Nanobody edits against a Streptomyces DUF2690 domain-containing protein

Target, the DUF2690 domain-containing protein: MEPTATVCAQDATTAYTGRGYGVLVELRYSARCHAAWARMSGTSPGDRIMLTVQYDEENSQEYRQQTGKTAHTPMAHVDSLTGVQACAIVEGRGTVCATTQATSATTRP

Starting nanobody, numbered sequentially along the chain: QVQLVESGGGSVQAGGSLRLSCAASGSKYRLRQMGWFRQAPGKEREGVAALITRFGDTYYANSVKGRFTVSLDNAKNTVYLQMNSLKPEDTALYYCAAVTWLKDEVFDPESYDYWGQGTQVTVSA

Backbone model:
């Protein structure tokens, strides 16, 4: 399910970030929906974004960017971020994973 | 208990080819990243090739690009390293490594939790 088309995106926060190759990766989480997804920015068509659910591979999500400079995965239903990882595969360069805990996220200016 | 068993090492003359195999078993979770490392006497262990098992993306050290190819046989849970145009400086003990996460430092030995015991490759001038 697309996170931007649901109420789950309204209360979502970025739990972890990662940076490399001019790319930002975010692990997004909605406690309201028990849902996580991965987002990347500063990217190009051909780059891929993954949400890995270690204990439930069939619940892992992925997307290959088709256009623009950003992309995200579909949502995965998870009760917590334990065993959940967001990574971008930057075509021709390498992998960027969200390993740095975000200090605070705000949904207001 | 995860076990990685390498095979296919041996002696060849420069310009020759070898194919290494690494059979994986016993992992509770999917091995999401696998790699080949090597260590020559008196040198630090260095990354050679790595593979993301989900998509088959591959990464190579500059010293082996165009000569080595890493691949995966999902049915046999086995990763291979095809080594062509071998040089004496490729002589080393070759290790298979694996981890159940994706890691952004694919050639850092600290990125990998599981290691084989190694297979020797010797390339004569």
């Amino acid at each position: 399910m697309e996170p931007t088309a649901t109420v789950c995106a309204q209360d979502a926060t970025t739990a972890y970030t990662g940076r490399g190759y001019g790319v930002l990766v975010e692990l997004r989480y909605s406690a309201r929906c028990h849902a996580a997804w991965a987002r990347m920015s500063g990217t190009s068509p051909g780059d891929r974004i993954m949400l890995t659910v270690q204990y439930d591979e069939e619940n892992s999500q992925e997307y290959r960017q088709q256009t623009g400079k950003t992309a995200h995965t579909p949502m995965a239903h998870v009760d917590s971020l334990t065993g959940v990882q967001a990574c971008a595969i930057v075509e021709g360069r390498g992998t960027v994973c969200a390993t740095t805990q975000a200090t605070s996220a705000t949904t207001r200016p | 208990q995860v076990q990685l068993v390498e095979s296919g090492g041996g002696s060849v003359q420069a310009g020759g080819s070898l194919r290494l195999s690494c059979a994986a078993s016993g992992s509770k979770y999917r091995l999401r990243q696998m790699g080949w490392f090597r260590q020559a006497p008196g040198k630090e262990r260095e990354g050679v090739a790595a593979l993301i098992t989900r998509f088959g993306d591959t990464y190579y050290a500059n010293s082996v690009k165009g000569r080595f190819t890493v691949s995966l046989d999902n049915a046999k849970n086995t990763v291979y390293l095809q080594m062509n145009s071998l040089k004496p400086e490729d002589t080393a003990l070759y290790y298979c490594a694996a981890v159940t996460w994706l890691k952004d430092e694919v050639f850092d030995p600290e990125s990998y939790d599981y290691w084989g015991q190694g297979t020797q490759v010797t390339v004569s001038a």

All structures and binding outcomes here are computed predictions, not measurements.

Mutant 1. T100N edits a CDR3 threonine that hydrogen-bonds to Q54 in a target loop. The complex with the binder bearing T100N is predicted to be looser than with the parent sequence. The asparagine only grazes target Q54 and Y55, and binder Y29 loses its contact with Q54. Despite new contacts elsewhere, asparagine seems unable to replace threonine's well-placed hydroxyl.

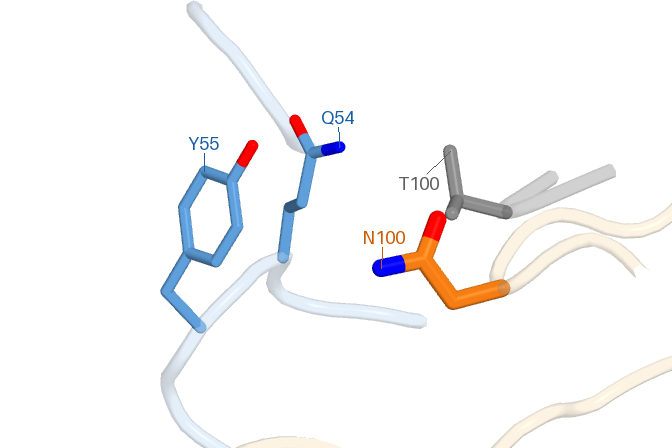
T100N beside target Q54 and Y55, with the old side chain gray, the new one orange and target residues blue. These views use one predicted model apiece and draw its polar contacts as dashes; some don't hold up in repeat predictions, and the text doesn't count them.

Mutant 2. D57N+L102K replaces a CDR2 aspartate that forms a salt bridge with target R48, and a CDR3 leucine that packs against target M50 and C87 while its backbone hydrogen-bonds to Q85. With both edits, predicted binding comes out far weaker than for the parent sequence. No reliable binding arrangement emerges. Either the lost charge pair or the new charge on a nonpolar patch could be responsible.

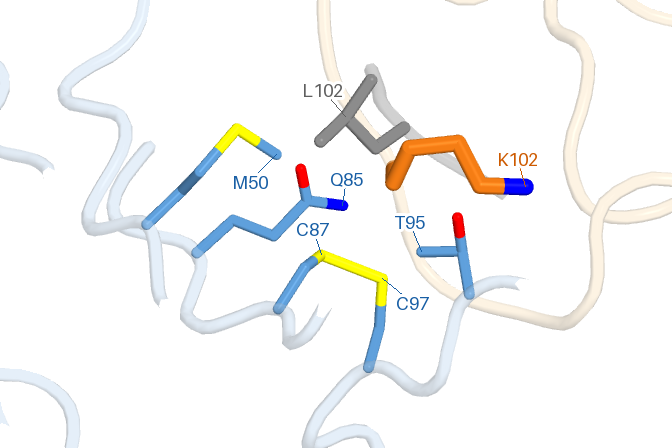
L102K with target M50, Q85 and C87.

Mutant 3. W101Y changes a CDR3 tryptophan resting against target Q54, G83 and Q85. Where this edit is made, computed affinity drops steeply. The binder cannot be placed with confidence, so contacts offer no explanation. Tyrosine's ring shape or polar hydroxyl may fit this spot poorly.

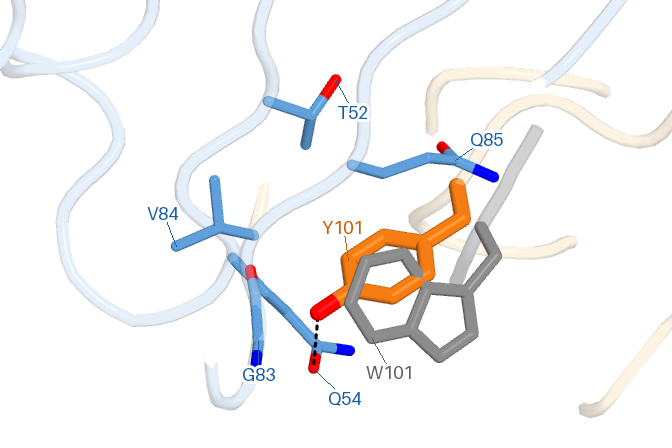
W101Y with target Q54, G83 and Q85.

Mutant 4. D57G removes the CDR2 side chain paired with target R48. This variant is modelled as a compromised binder relative to the parent sequence. Glycine scarcely reaches R48. Binder F55 gains contacts with target R48 and Y63, and binder R32 hydrogen-bonds to target S60, but these apparently do not make up for the salt bridge.

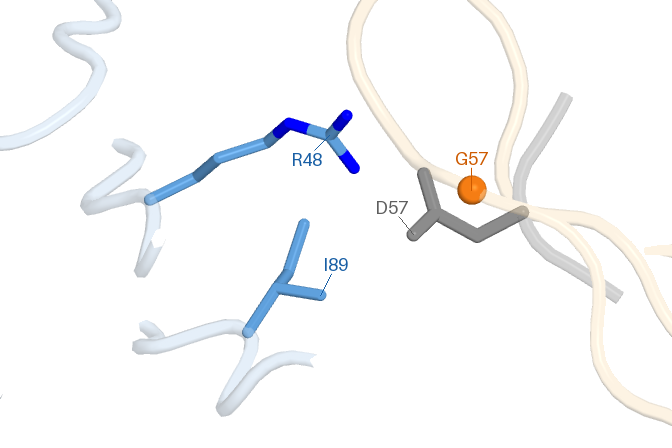
D57G with target R48 and I89.

Mutant 5. L102K is now made alone, at the leucine lying on target M50 and C87. Placed in the parent sequence, it is predicted to be highly unfavorable to binding. Again there is no dependable model of the complex, so this edit would suffice to explain mutant 2. Burying a charge against these nonpolar strand residues is probably costly.

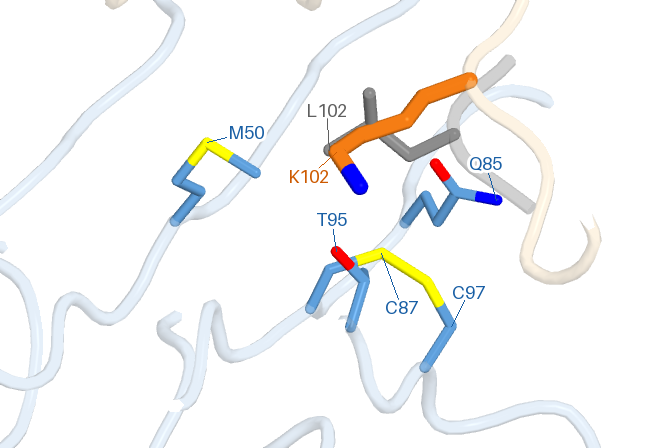
L102K with target M50, Q85, C87 and C97.

Mutant 6. The binder is altered by R30S, at a CDR1 arginine that forms a salt bridge with E57 in a target helix. Its predicted grip stays about as it was, and the edit is not kept. Serine makes little contact with E57, while binder Y29 leaves target Q54 and binder F55 meets target R48. The bridge seems dispensable, perhaps because binder R32 also pairs with E57.

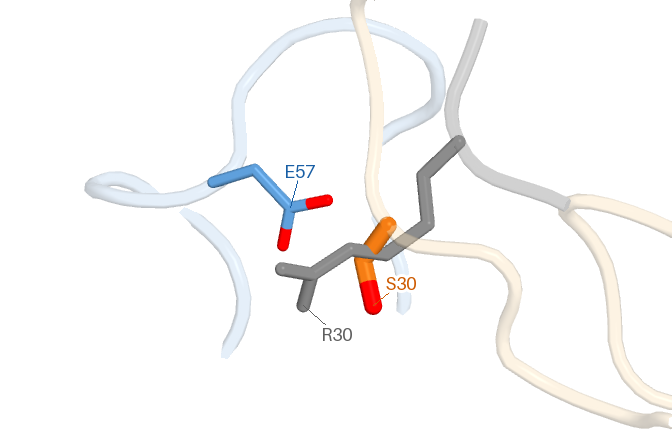
R30S with target E57.

Mutant 7. R30Q+L102V changes that same arginine, along with the leucine on target M50 and C87. The resulting complex is expected to be much looser than with the parent sequence. No trustworthy placement is found. Neither edit is isolated, but position 30 tolerates serine, so suspicion falls on valine, which may be too short to cover the patch.

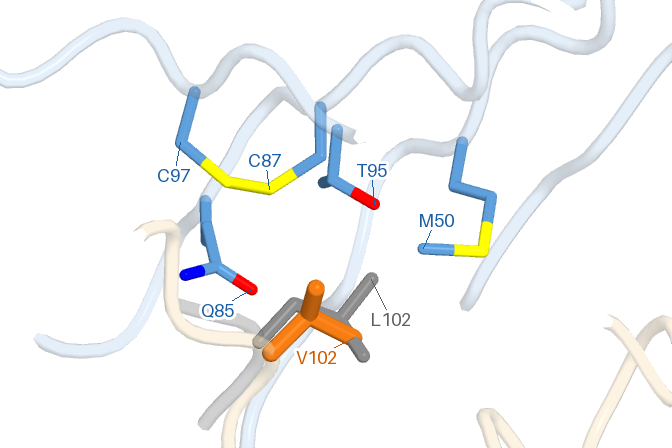
L102V with target M50, Q85 and C87.

Mutant 8. L102F puts an aromatic ring in place of the leucine contacting target M50, C87 and Q85. With L102F, computed binding comes out far weaker than for the parent sequence. The binder's position is again uncertain. Being nonpolar appears insufficient here, and the site probably needs leucine's size and shape.

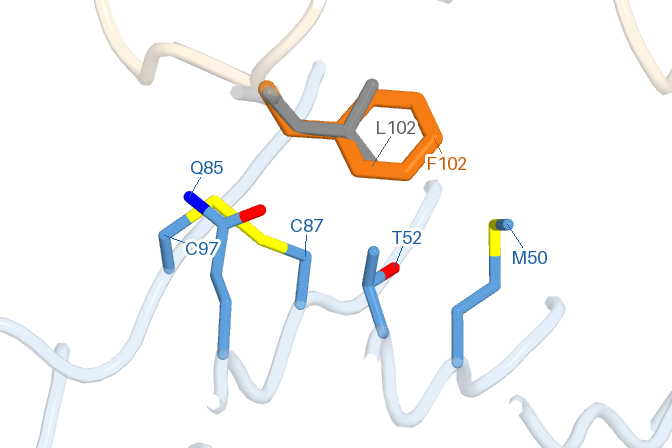
L102F with target M50, T52, Q85 and C87.

Mutant 9. D57E lengthens the CDR2 acid that pairs with target R48. Where it is made, predicted affinity slips below that of the parent sequence. The glutamate keeps the salt bridge and adds packing against target I89, so no lost contact explains the result. The longer, more flexible side chain may pair less favorably than aspartate.

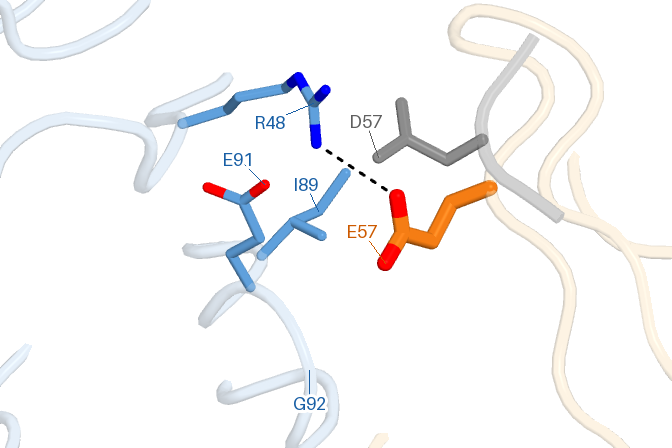
D57E with target R48, I89 and E91.

Mutant 10. R32G+I52R edits CDR1 and CDR2. Binder R32 rests on target T52, hydrogen-bonds to the Q54 backbone and pairs with E57, while binder I52 lies against target I89. The variant is predicted to be a severely compromised binder. No confident complex results. Stripping away the arginine's contacts and placing a charge beside I89 are both plausible causes.

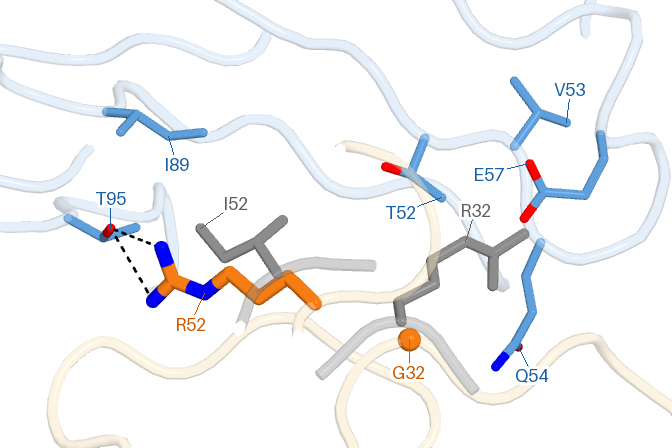
R32G+I52R with target T52, Q54, E57 and I89.

Mutant 11. K103S shortens a CDR3 lysine that only brushes target T95 and C97. The edit is predicted to favor binding, and this mutant becomes the parent sequence. Serine touches those residues just as lightly. Binder F55 gains target R48, while binder Y29 and I52 lose target Q54 and I89, respectively. These shifts do not explain the gain, though a small, neutral residue may sit more easily beside the target strand.

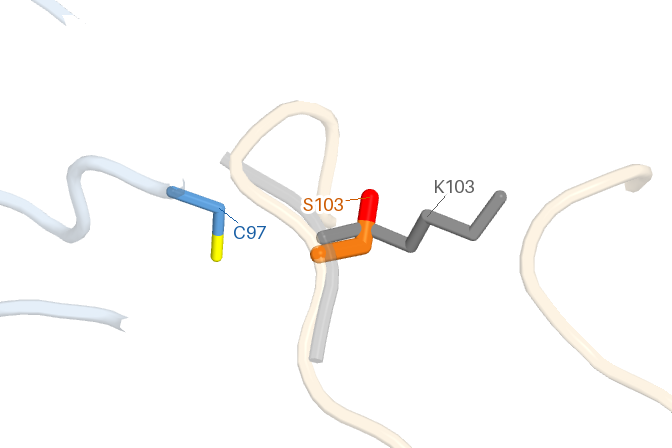
K103S with target C97.

Mutant 12. The binder is altered by R32I, at the CDR1 arginine contacting target T52 and E57. Its modelled grip is looser than that of the parent sequence. Isoleucine packs against target M50 instead, and binder I52 and L102 both gain contact with target I89. The extra nonpolar packing apparently cannot replace the salt bridge and the T52 contact.

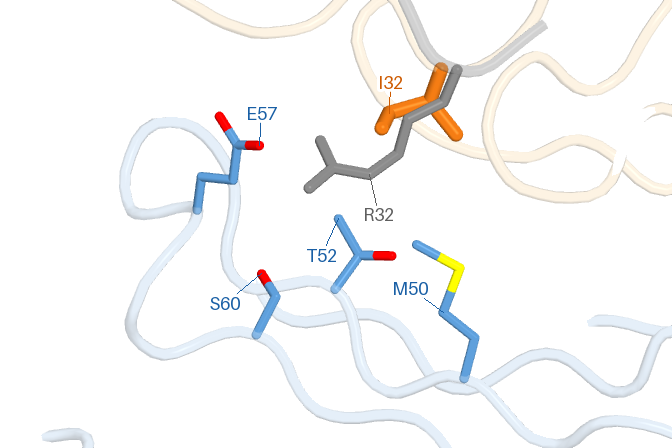
R32I with target M50, T52 and E57.

Mutant 13. Q33L changes a CDR1 glutamine with no lasting target contact. The complex is predicted to be tighter than with the parent sequence, and the edit is carried forward. Leucine also stays off the target. However, binder I52 and L102 now meet target I89, and the binder's S103 backbone hydrogen-bonds to target T95, which loses its bond to binder Y59. The effect is probably indirect, through the seating of the loops.

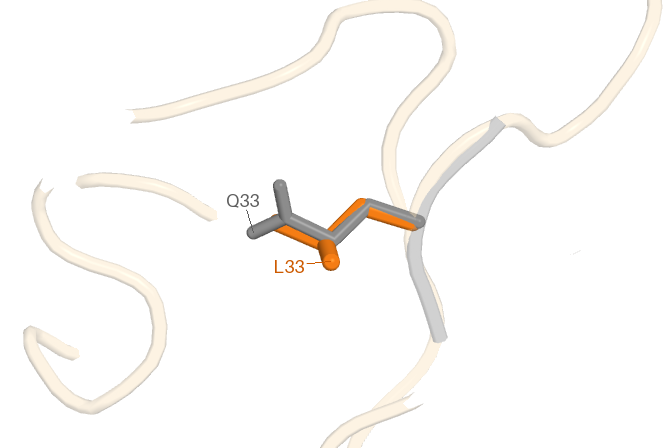
Q33L, with no target residue close enough to draw.

Mutant 14. Y59L+S103G replaces a CDR2 tyrosine lying on target G94 and the CDR3 serine whose backbone bonds to target T95. With both edits, predicted binding comes out far weaker than for the parent sequence. Both contacts survive and others appear, but binder W101 loses target T52 and binder L102 loses target I89. Glycine may loosen CDR3, or leucine may cover the strand less well. The two effects cannot be separated.

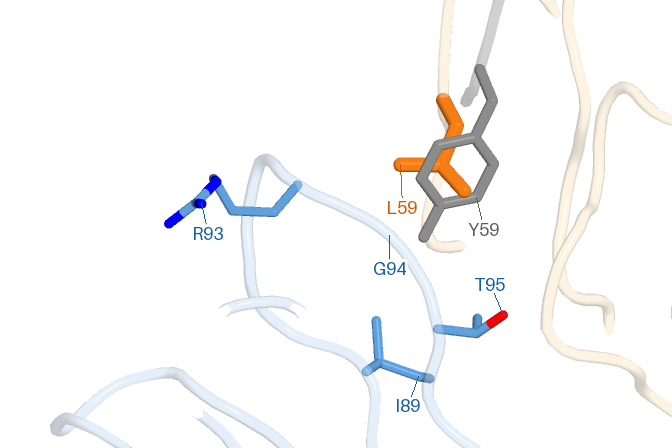
Y59L with target I89, G94 and T95.

Mutant 15. S103E alone changes the serine that bonds through its backbone to target T95. Where it is made, computed affinity falls far below that of the parent sequence. That bond disappears and glutamate barely meets target T95 and C97, although binder D104 gains a hydrogen bond to the target's C97 backbone. Together with the original lysine, this suggests that long, charged side chains fit poorly here.

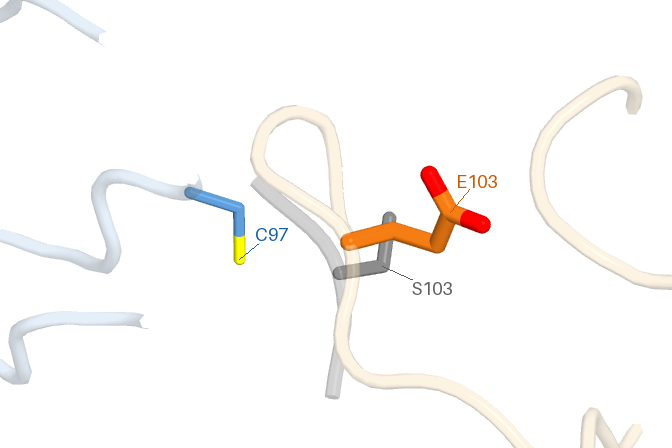
S103E with target C97.

Mutant 16. Y29F+Y59W edits two tyrosines, one in CDR1 against target Y55 and one in CDR2 against target G94. The variant is predicted to be a poorer binder than the parent sequence. Phenylalanine keeps Y55, and tryptophan covers G94 and adds T95, so the contacts leave the decline unexplained. Either edit could be responsible.

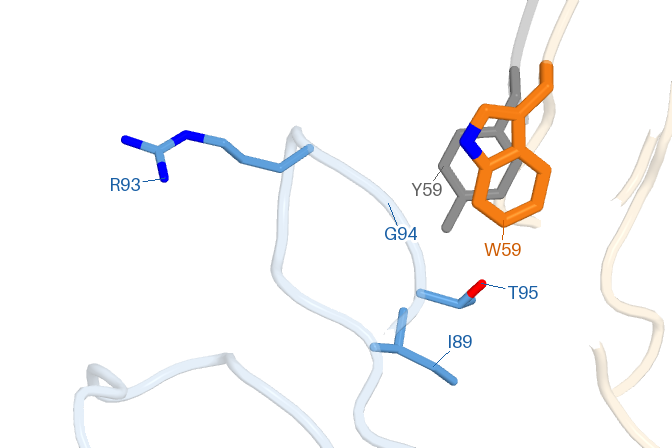
Y59W with target R93, G94 and T95.

Mutant 17. W101L+D108S changes two CDR3 residues: the tryptophan spread over target T52, Q54, G83, V84 and Q85, and an aspartate with no persistent target contact. Placed in the parent sequence, the pair is predicted to favor binding and is kept. Leucine retains T52, Q54 and Q85, and S108 stays off the target. Binder T100 and D104 gain hydrogen bonds to target Q54 and the C97 backbone, respectively. CDR3 may settle more closely, but neither edit can be credited alone.

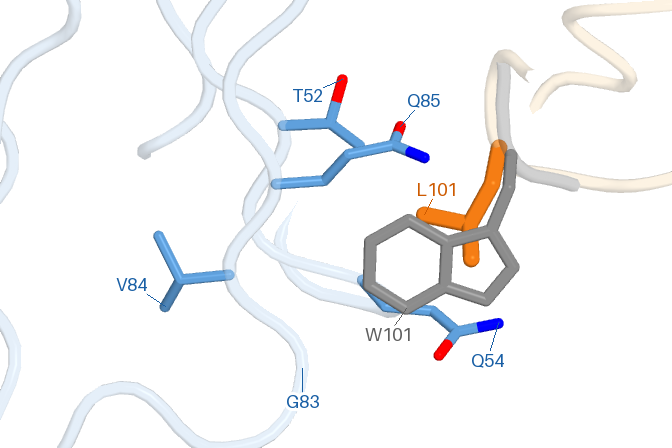
W101L with target T52, Q54 and Q85.

The best design carries Q33L+W101L+K103S+D108S. It has a confidently modelled interface and is predicted to bind far better than the starting nanobody.

Final sequence: QVQLVESGGGSVQAGGSLRLSCAASGSKYRLRLMGWFRQAPGKEREGVAALITRFGDTYYANSVKGRFTVSLDNAKNTVYLQMNSLKPEDTALYYCAAVTLLSDEVFSPESYDYWGQGTQVTVSA

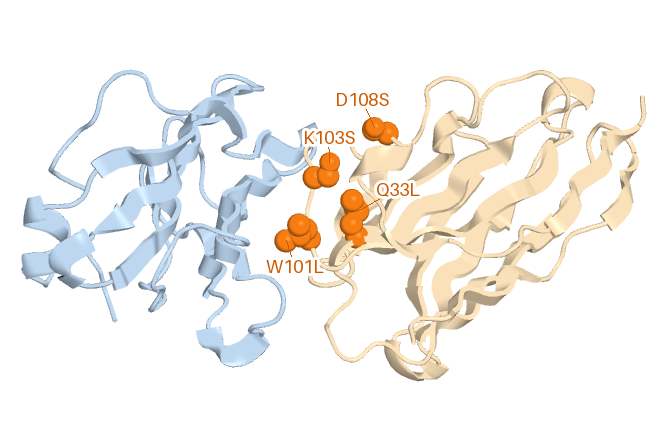
The whole final complex, with the target pale blue, the binder pale orange and side chains that differ from the start as orange spheres.

The predictions favor a binder that lays CDR3 against the target's strands, with leucine at 102 on target M50 and C87 and backbone hydrogen bonds to target Q85 and T95. Around it they favor threonine at 100 for target Q54, a small serine at 103, and leucine at 101, the last tested only together with serine at 108. Leucine at 33 appears to help without touching the target.

Two charge pairs are also favored: binder D57 with target R48, and binder R32 with target E57. The arginine at binder position 30 appears replaceable. The best design keeps binder I52 and F55 on target I89, binder R54 paired with target E62, and both tyrosines at 29 and 59.

The predictions argue against lysine or phenylalanine at binder position 102, and probably valine too. They also disfavor asparagine at 100, tyrosine at 101, long charged residues at 103, isoleucine at 32, and glycine or glutamate at 57.